Client: The target is an HTH iclR-type domain-containing protein: MTACHRNTQLSVQIRQILETVPESALPMTYQQLAEALALEPPRTIQRVALTLEELMREDAEQGRPFIAALVVSRQGEGLPAMGFFDLAVELERFPSDPAQYAEAYLAEFRQAMAQRG

The starting antibody Fv is: VH: QVQLVESGGGVVRPGRSLRLSCAASGFPLRYYAMNWVRQAPGKGLEWVAYIKKDGITKYYRDSVKGRFTISRDDSKNTLYLQMNSLRTEDTAVYYCAREAPWFGDEDDDPQRIDVWGLGTTVTVSS VL: DIVMTQSPLSLSVTPGEPASISCRSSQSLSETEELKYLDWYLQKPGHSPQLLIYLASRRASGVPDRFSGSGSGTEYTLKISRVEAEDVGVYYCMQSLQFPRTFGQGTKLEIK

Predicted complex (target, then binder):
Amino acid sequence: MTACHRNTQLSVQIRQILETVPESALPMTYQQLAEALALEPPRTIQRVALTLEELMREDAEQGRPFIAALVVSRQGEGLPAMGFFDLAVELERFPSDPAQYAEAYLAEFRQAMAQRG
Amino acid sequence: QVQLVESGGGVVRPGRSLRLSCAASGFPLRYYAMNWVRQAPGKGLEWVAYIKKDGITKYYRDSVKGRFTISRDDSKNTLYLQMNSLRTEDTAVYYCAREAPWFGDEDDDPQRIDVWGLGTTVTVSS
Amino acid sequence: DIVMTQSPLSLSVTPGEPASISCRSSQSLSETEELKYLDWYLQKPGHSPQLLIYLASRRASGVPDRFSGSGSGTEYTLKISRVEAEDVGVYYCMQSLQFPRTFGQGTKLEIK
């Protein structure tokens, strides 16, 4: 338990933020989420990203929409970073053809939003 | 289906050159940093080279610096390893290897190798 | 260069019994509690390597939960809670803290 304690606490905090912020505040960027968590250096964005990966695996196992779909890349024109799509394909939730990623993501985003309330 | 298939291996004399190719299928190469890893017969794994997504930033193990060049052609979905001045100690199976991307923005540091190719055999002997 | 030292180099295990493989690095691989730049790979006989564990303790997709990784600093351990026949092969640790990336020597796992 101790070895996973920090990740467990951060994953709870991330879910709480993403489940409770006003709809107008979503999607958040990875930077914005790291700032909302008040994480101390180093590697704040990487630590958020690693925890979002864990949440995606948990959501897939439980048959839930990906809460990580509510977090997007600043440079990705409203889409998550490539690591999200790579993992979603690995988890067999998204089609492997990148031409279909945006459509799959929008559907996932809507489901994750609906799950909040 | 994600796959990496190497080609271009063979038997050559010391001092000669070979060019290895690695065809990626099932994913666009441009989104991934890439590696070459080799394994001499009956020996362990040895990392050889790494190339970032930009196609410019490259790293090599010391024993191949100045002799080997990693490169990529993202329009052909292909990774390359140009091997010059080959030595007998370069004899190995060469694996093309994909770097898993970090989940967040602008992260280009290596983390893990998530996809390995089938390997191609290079034998350097007189 | 960071030297990776595995022990044992070979082990023979009765099916159903646990196995433990150690990997020691010549310098700390821990940047934070979450970021420990140590992976484990398995190479089954006649096959390419495959990722088992990354960042010391995270299982790659499709890897059974009988595999677990732990450790920090310079000492890391891969454990298999109940060895099965399909687990035969050579296990490698690899560090990615700095270039050049370096592997341990490998640990050959065999069934008794």

Consultant: Every structure and outcome here is a computed prediction, with no lab measurement behind it.

Client: Numbering sequentially along the antibody's heavy (HC) and light (LC) chains, is LC E34S+R58N positive, negative or null for affinity?

Consultant: Negative, by prediction. LC Glu34 rests against target Arg47, while LC Arg58 contacts target Leu50 and forms a salt bridge with Glu54. The candidate cannot be placed reliably, so its contacts are unknown. Lost charge pairing is a plausible cause, but neither substitution can be blamed alone. The starting design remains the template.

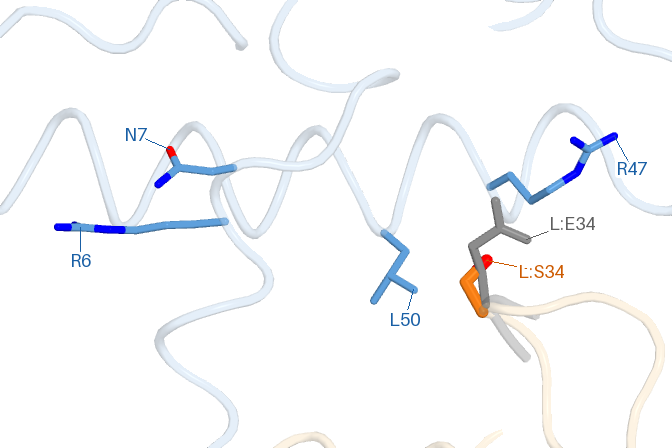
LC E34S, with the old side chain gray, the new one orange, and target Arg6, Asn7, Arg47 and Leu50 blue. These views use one predicted model apiece and draw its polar contacts as dashes; the discussion ignores those that don't recur across predictions.

Client: Which way does HC P28T shift affinity?

Consultant: Neither way; predicted affinity is about unchanged. In CDR-H1, proline leans on target Pro98, whereas threonine only grazes it, suggesting that this contact contributes little.

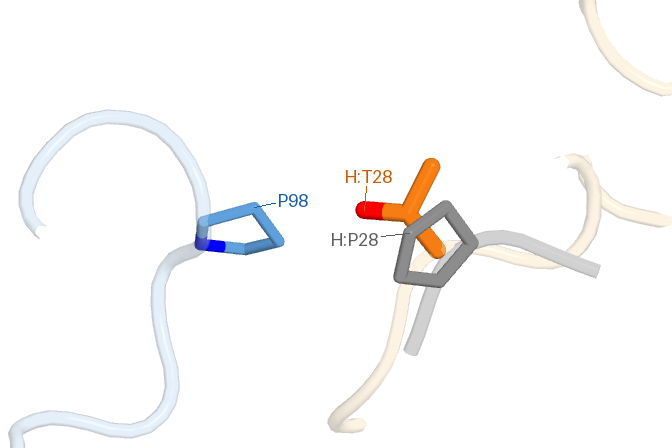
HC P28T with target Pro98.

Client: Does LC E33D favour or disfavour binding?

Consultant: It is predicted to do neither. This CDR-L1 glutamate only brushes target Arg6, and the shorter aspartate has no lasting partner. LC Tyr37 gains a hydrogen bond to target Arg43, without evident benefit.

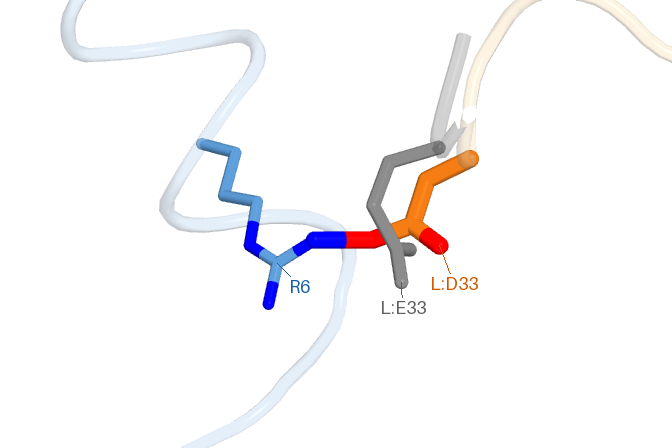
LC E33D with target Arg6.

Client: Any binding benefit from LC Y54F?

Consultant: No predicted benefit, no harm. This framework tyrosine hydrogen-bonds to target Glu53 and Arg57. Phenylalanine lacks the hydroxyl and keeps no stable contact, so those bonds appear dispensable.

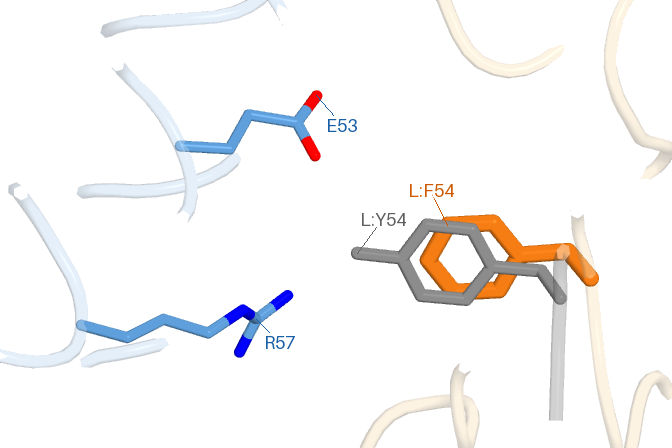
LC Y54F with target Glu53 and Arg57.

Client: How would you rate HC P101A for affinity?

Consultant: Strongly positive in the predictions, and this candidate becomes the template. In CDR-H3, proline sits against target Asp86, whereas alanine meets Met82, a suitably nonpolar partner for its methyl group. LC Tyr37 gains a hydrogen bond to target Gln46, and HC Pro28 eases off target Pro98. Removing proline's rigid ring may let the loop settle better.

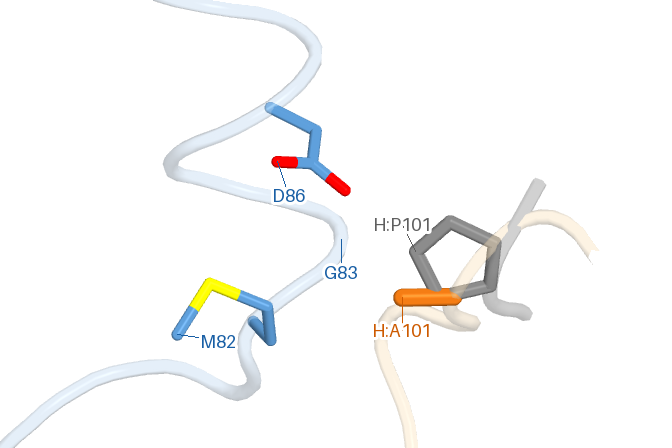
HC P101A with target Met82, Gly83 and Asp86.

Client: In which direction does HC D109A move affinity?

Consultant: Upward; predicted affinity rises, and the substitution joins the template. This CDR-H3 aspartate forms a salt bridge with target Arg43, while alanine lies against Gln46. LC Tyr37 loses its bond to target Gln46, and LC Arg58 its packing against target Glu54. The contacts alone don't explain the gain; perhaps stripping water from the aspartate costs more than its bridge repays.

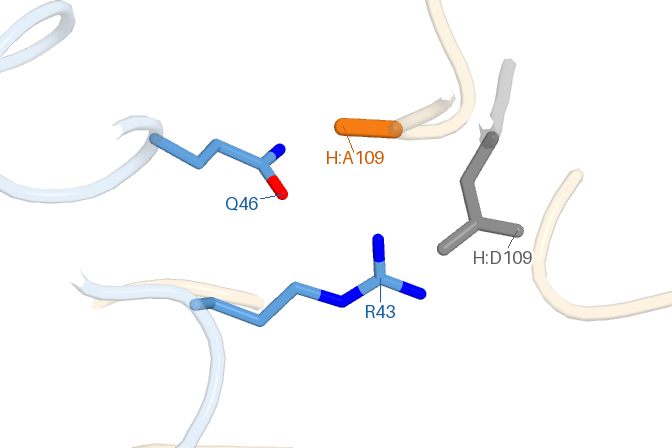
HC D109A with target Arg43 and Gln46.

Client: Is HC E106D favourable or unfavourable for binding?

Consultant: Neither, as modelled, so the template keeps glutamate. That CDR-H3 residue has no consistent partner here, and aspartate merely skims target Gln75.

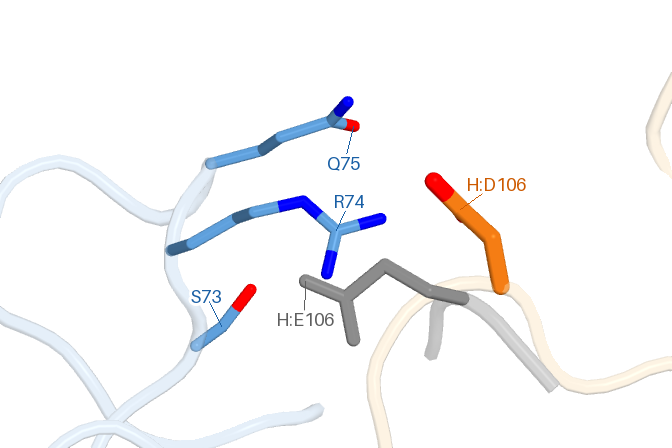
HC E106D with target Ser73, Arg74 and Gln75.

Client: Does HC W102S+F103L bring any binding benefit?

Consultant: Yes, a predicted benefit, and both CDR-H3 substitutions enter the template. Tryptophan covers target Ile45, Gln46 and Ala49; serine instead makes a backbone-to-backbone hydrogen bond with Gly83. Leucine keeps phenylalanine's backbone bond to target Tyr30 and its contacts with Ala49, Glu53, Gly83 and Phe84, but gives up Leu52, Met56 and Leu87.

HC Asp105 also reaches target Tyr30, while target Arg47 gains a salt bridge from LC Glu34 and packing from LC Leu35. Smaller side chains may seat the loop better, though neither substitution can take the credit alone.

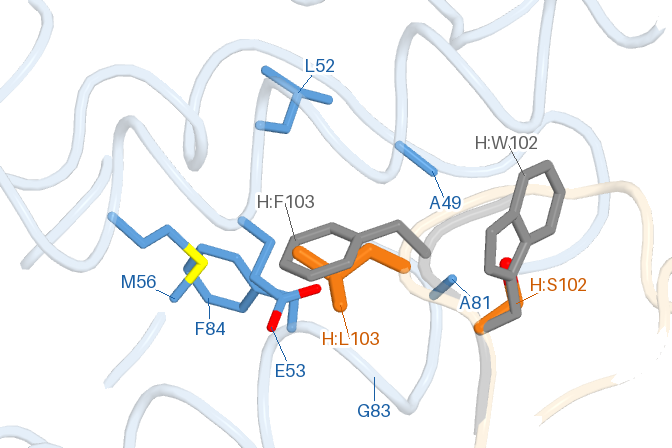
HC W102S+F103L with target Ala49, Leu52, Glu53, Met56, Ala81, Gly83 and Phe84.

Client: Is HC Y31L positive, negative or null for affinity?

Consultant: Negative, by prediction, so tyrosine stays in CDR-H1. Both residues touch target Met82, leaving the difference unexplained by contacts. An aromatic face may suit methionine's sulfur better than branched leucine does.

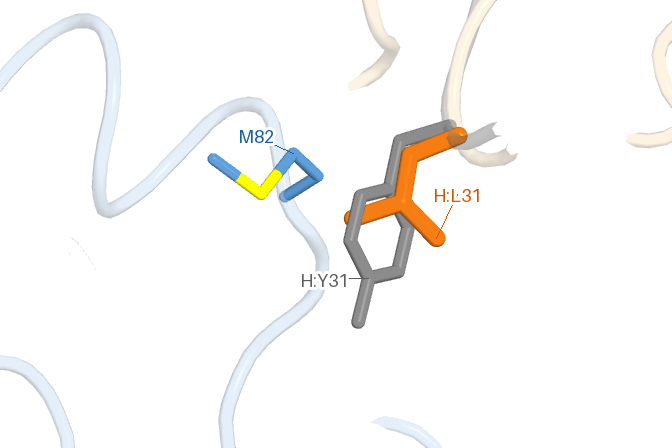
HC Y31L with target Met82.

Client: Which way does affinity go with LC E31D?

Consultant: Neither way, as computed. The shorter CDR-L1 acid loses packing against target Arg43 but keeps the salt bridge, so charge may matter more than reach. LC Glu34 adds packing against target Arg47 and Leu50, and LC Tyr37 bonds to target Gln46, with no net gain.

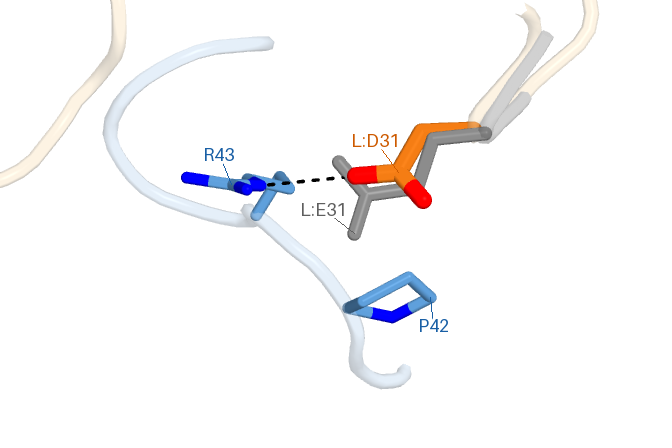
LC E31D with target Pro42 and Arg43.

Client: Does HC L103P help or hinder binding?

Consultant: It is expected to do neither. Proline retains only target Ala49 among leucine's partners, dropping the Tyr30 backbone bond. LC Tyr54 loses its bond to target Glu53, and LC Arg58 its contact with target Leu50. The contacts don't explain this tolerance.

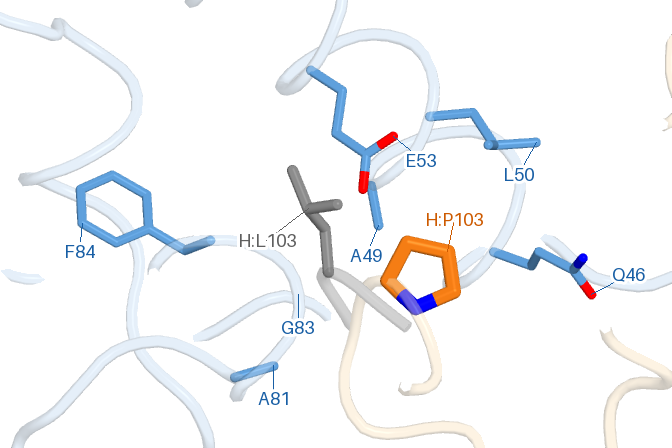
HC L103P with target Gln46, Ala49, Leu50, Glu53, Ala81, Gly83 and Phe84.

Client: Any gain in binding from HC G104V?

Consultant: No gain or harm is predicted. This CDR-H3 glycine hardly meets the target, whereas valine presses against target Tyr30, Ile45 and Ser73. Its neighbours rearrange: HC Asp105 trades contacts with target Tyr30 and Arg74 for Ala81 and a backbone bond to Ser73, while HC Leu103 leaves target Ala49. Gains and losses may cancel.

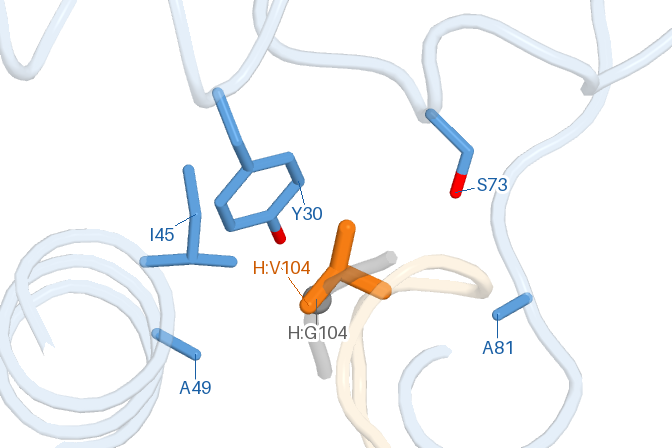
HC G104V with target Tyr30, Ile45, Ala49, Ser73 and Ala81.

Client: How does HC A109Q rate for affinity?

Consultant: Null, in the predictions, so alanine stays. Glutamine exchanges alanine's contact with target Gln46 for packing and a hydrogen bond with Arg43, while LC Glu34 loses its bridge to target Arg47. Either uncharged residue seems acceptable.

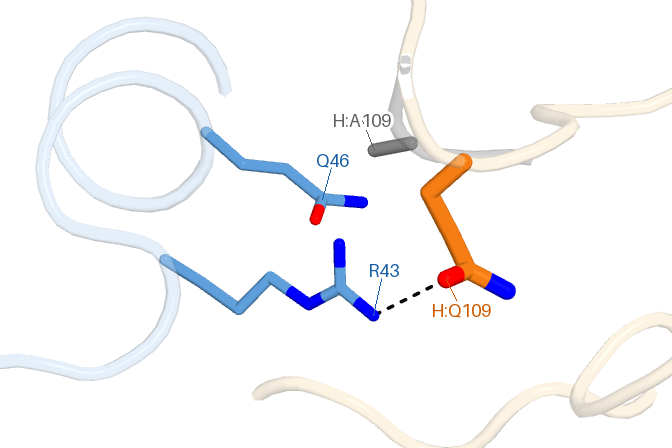
HC A109Q with target Arg43 and Gln46.

Client: On the current template, which way does HC E106D shift affinity?

Consultant: Upward; predicted affinity rises, and this candidate becomes the template. Glutamate now contacts target Ile45, while aspartate touches both Ile45 and Gln46, and LC Tyr37 regains its bond to target Gln46. This substitution is neutral before HC W102S+F103L, so that pair probably repositions the loop to suit a shorter acid.

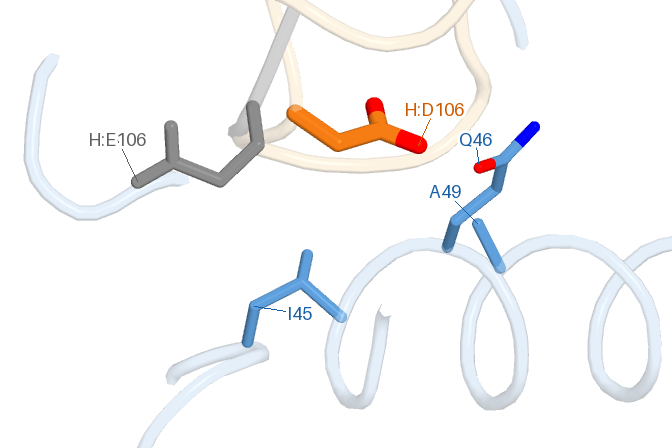
HC E106D with target Ile45, Gln46 and Ala49.

Client: Does HC P28D+L103P favour or disfavour binding?

Consultant: Neither, as modelled. HC Asp28 loses proline's faint touch on target Pro98. HC Pro103 keeps the backbone bond to target Tyr30 and contacts with Ala49 and Glu53, swapping Gly83 for Gln46. HC Asp106 gains a salt bridge to target Arg43, perhaps offsetting the hydrogen bonds lost from LC Tyr37 and Tyr54 to target Gln46 and Glu53.

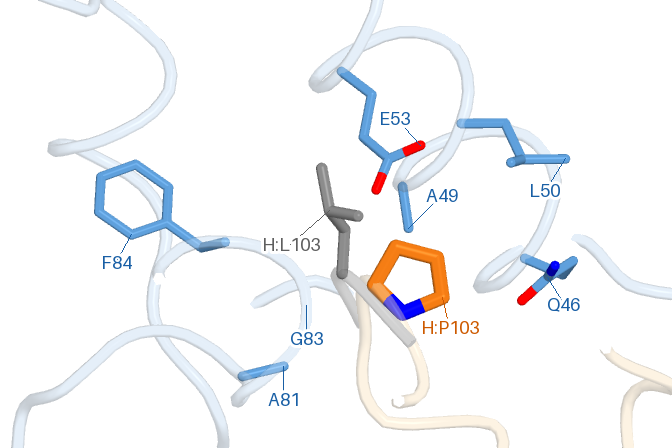
HC L103P with target Gln46, Ala49, Leu50, Glu53, Ala81, Gly83 and Phe84.

Client: Which candidate ranks best overall?

Consultant: The one carrying HC P101A+W102S+F103L+E106D+D109A, which ranks far above the start and has a confidently predicted interface: VH: QVQLVESGGGVVRPGRSLRLSCAASGFPLRYYAMNWVRQAPGKGLEWVAYIKKDGITKYYRDSVKGRFTISRDDSKNTLYLQMNSLRTEDTAVYYCAREAASLGDDDDAPQRIDVWGLGTTVTVSS VL: DIVMTQSPLSLSVTPGEPASISCRSSQSLSETEELKYLDWYLQKPGHSPQLLIYLASRRASGVPDRFSGSGSGTEYTLKISRVEAEDVGVYYCMQSLQFPRTFGQGTKLEIK

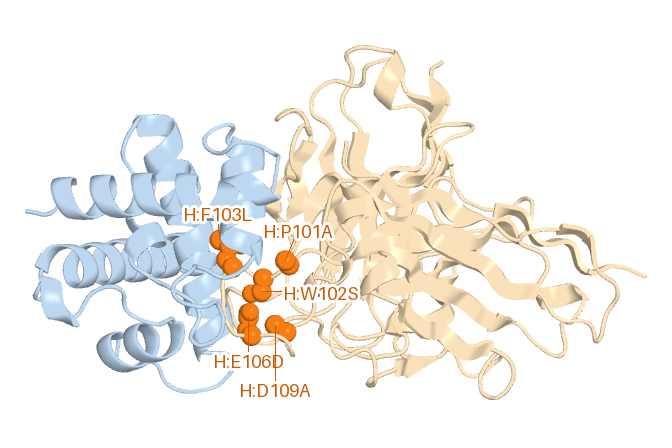
The whole final complex, with the target pale blue, the binder pale orange and side chains that differ from the start as orange spheres.

Client: What does this target want from a binder?

Consultant: The predictions favour compact CDR-H3 side chains: HC Ala101 against target Met82, and HC Ser102 and Leu103 making backbone bonds to target Gly83 and Tyr30. In that setting, they prefer a short acid at HC 106 beside target Ile45 and Gln46, and accept alanine or glutamine at HC 109. They also prefer aromatic HC Tyr31 against target Met82.

The best model pairs LC Glu31 and Glu34 with target Arg43 and Arg47, and LC Arg58 with target Glu54. HC Tyr32 bonds to target Asp86, and HC Asp105 to target Ser73 and Arg74, though neither position is varied here.

The predictions argue against proline at HC 101, the bulky aromatic pair at HC 102 and 103, aspartate at HC 109, leucine at HC 31, and removing the LC 34 and 58 charges together. Extra contacts alone do not reliably improve predicted binding.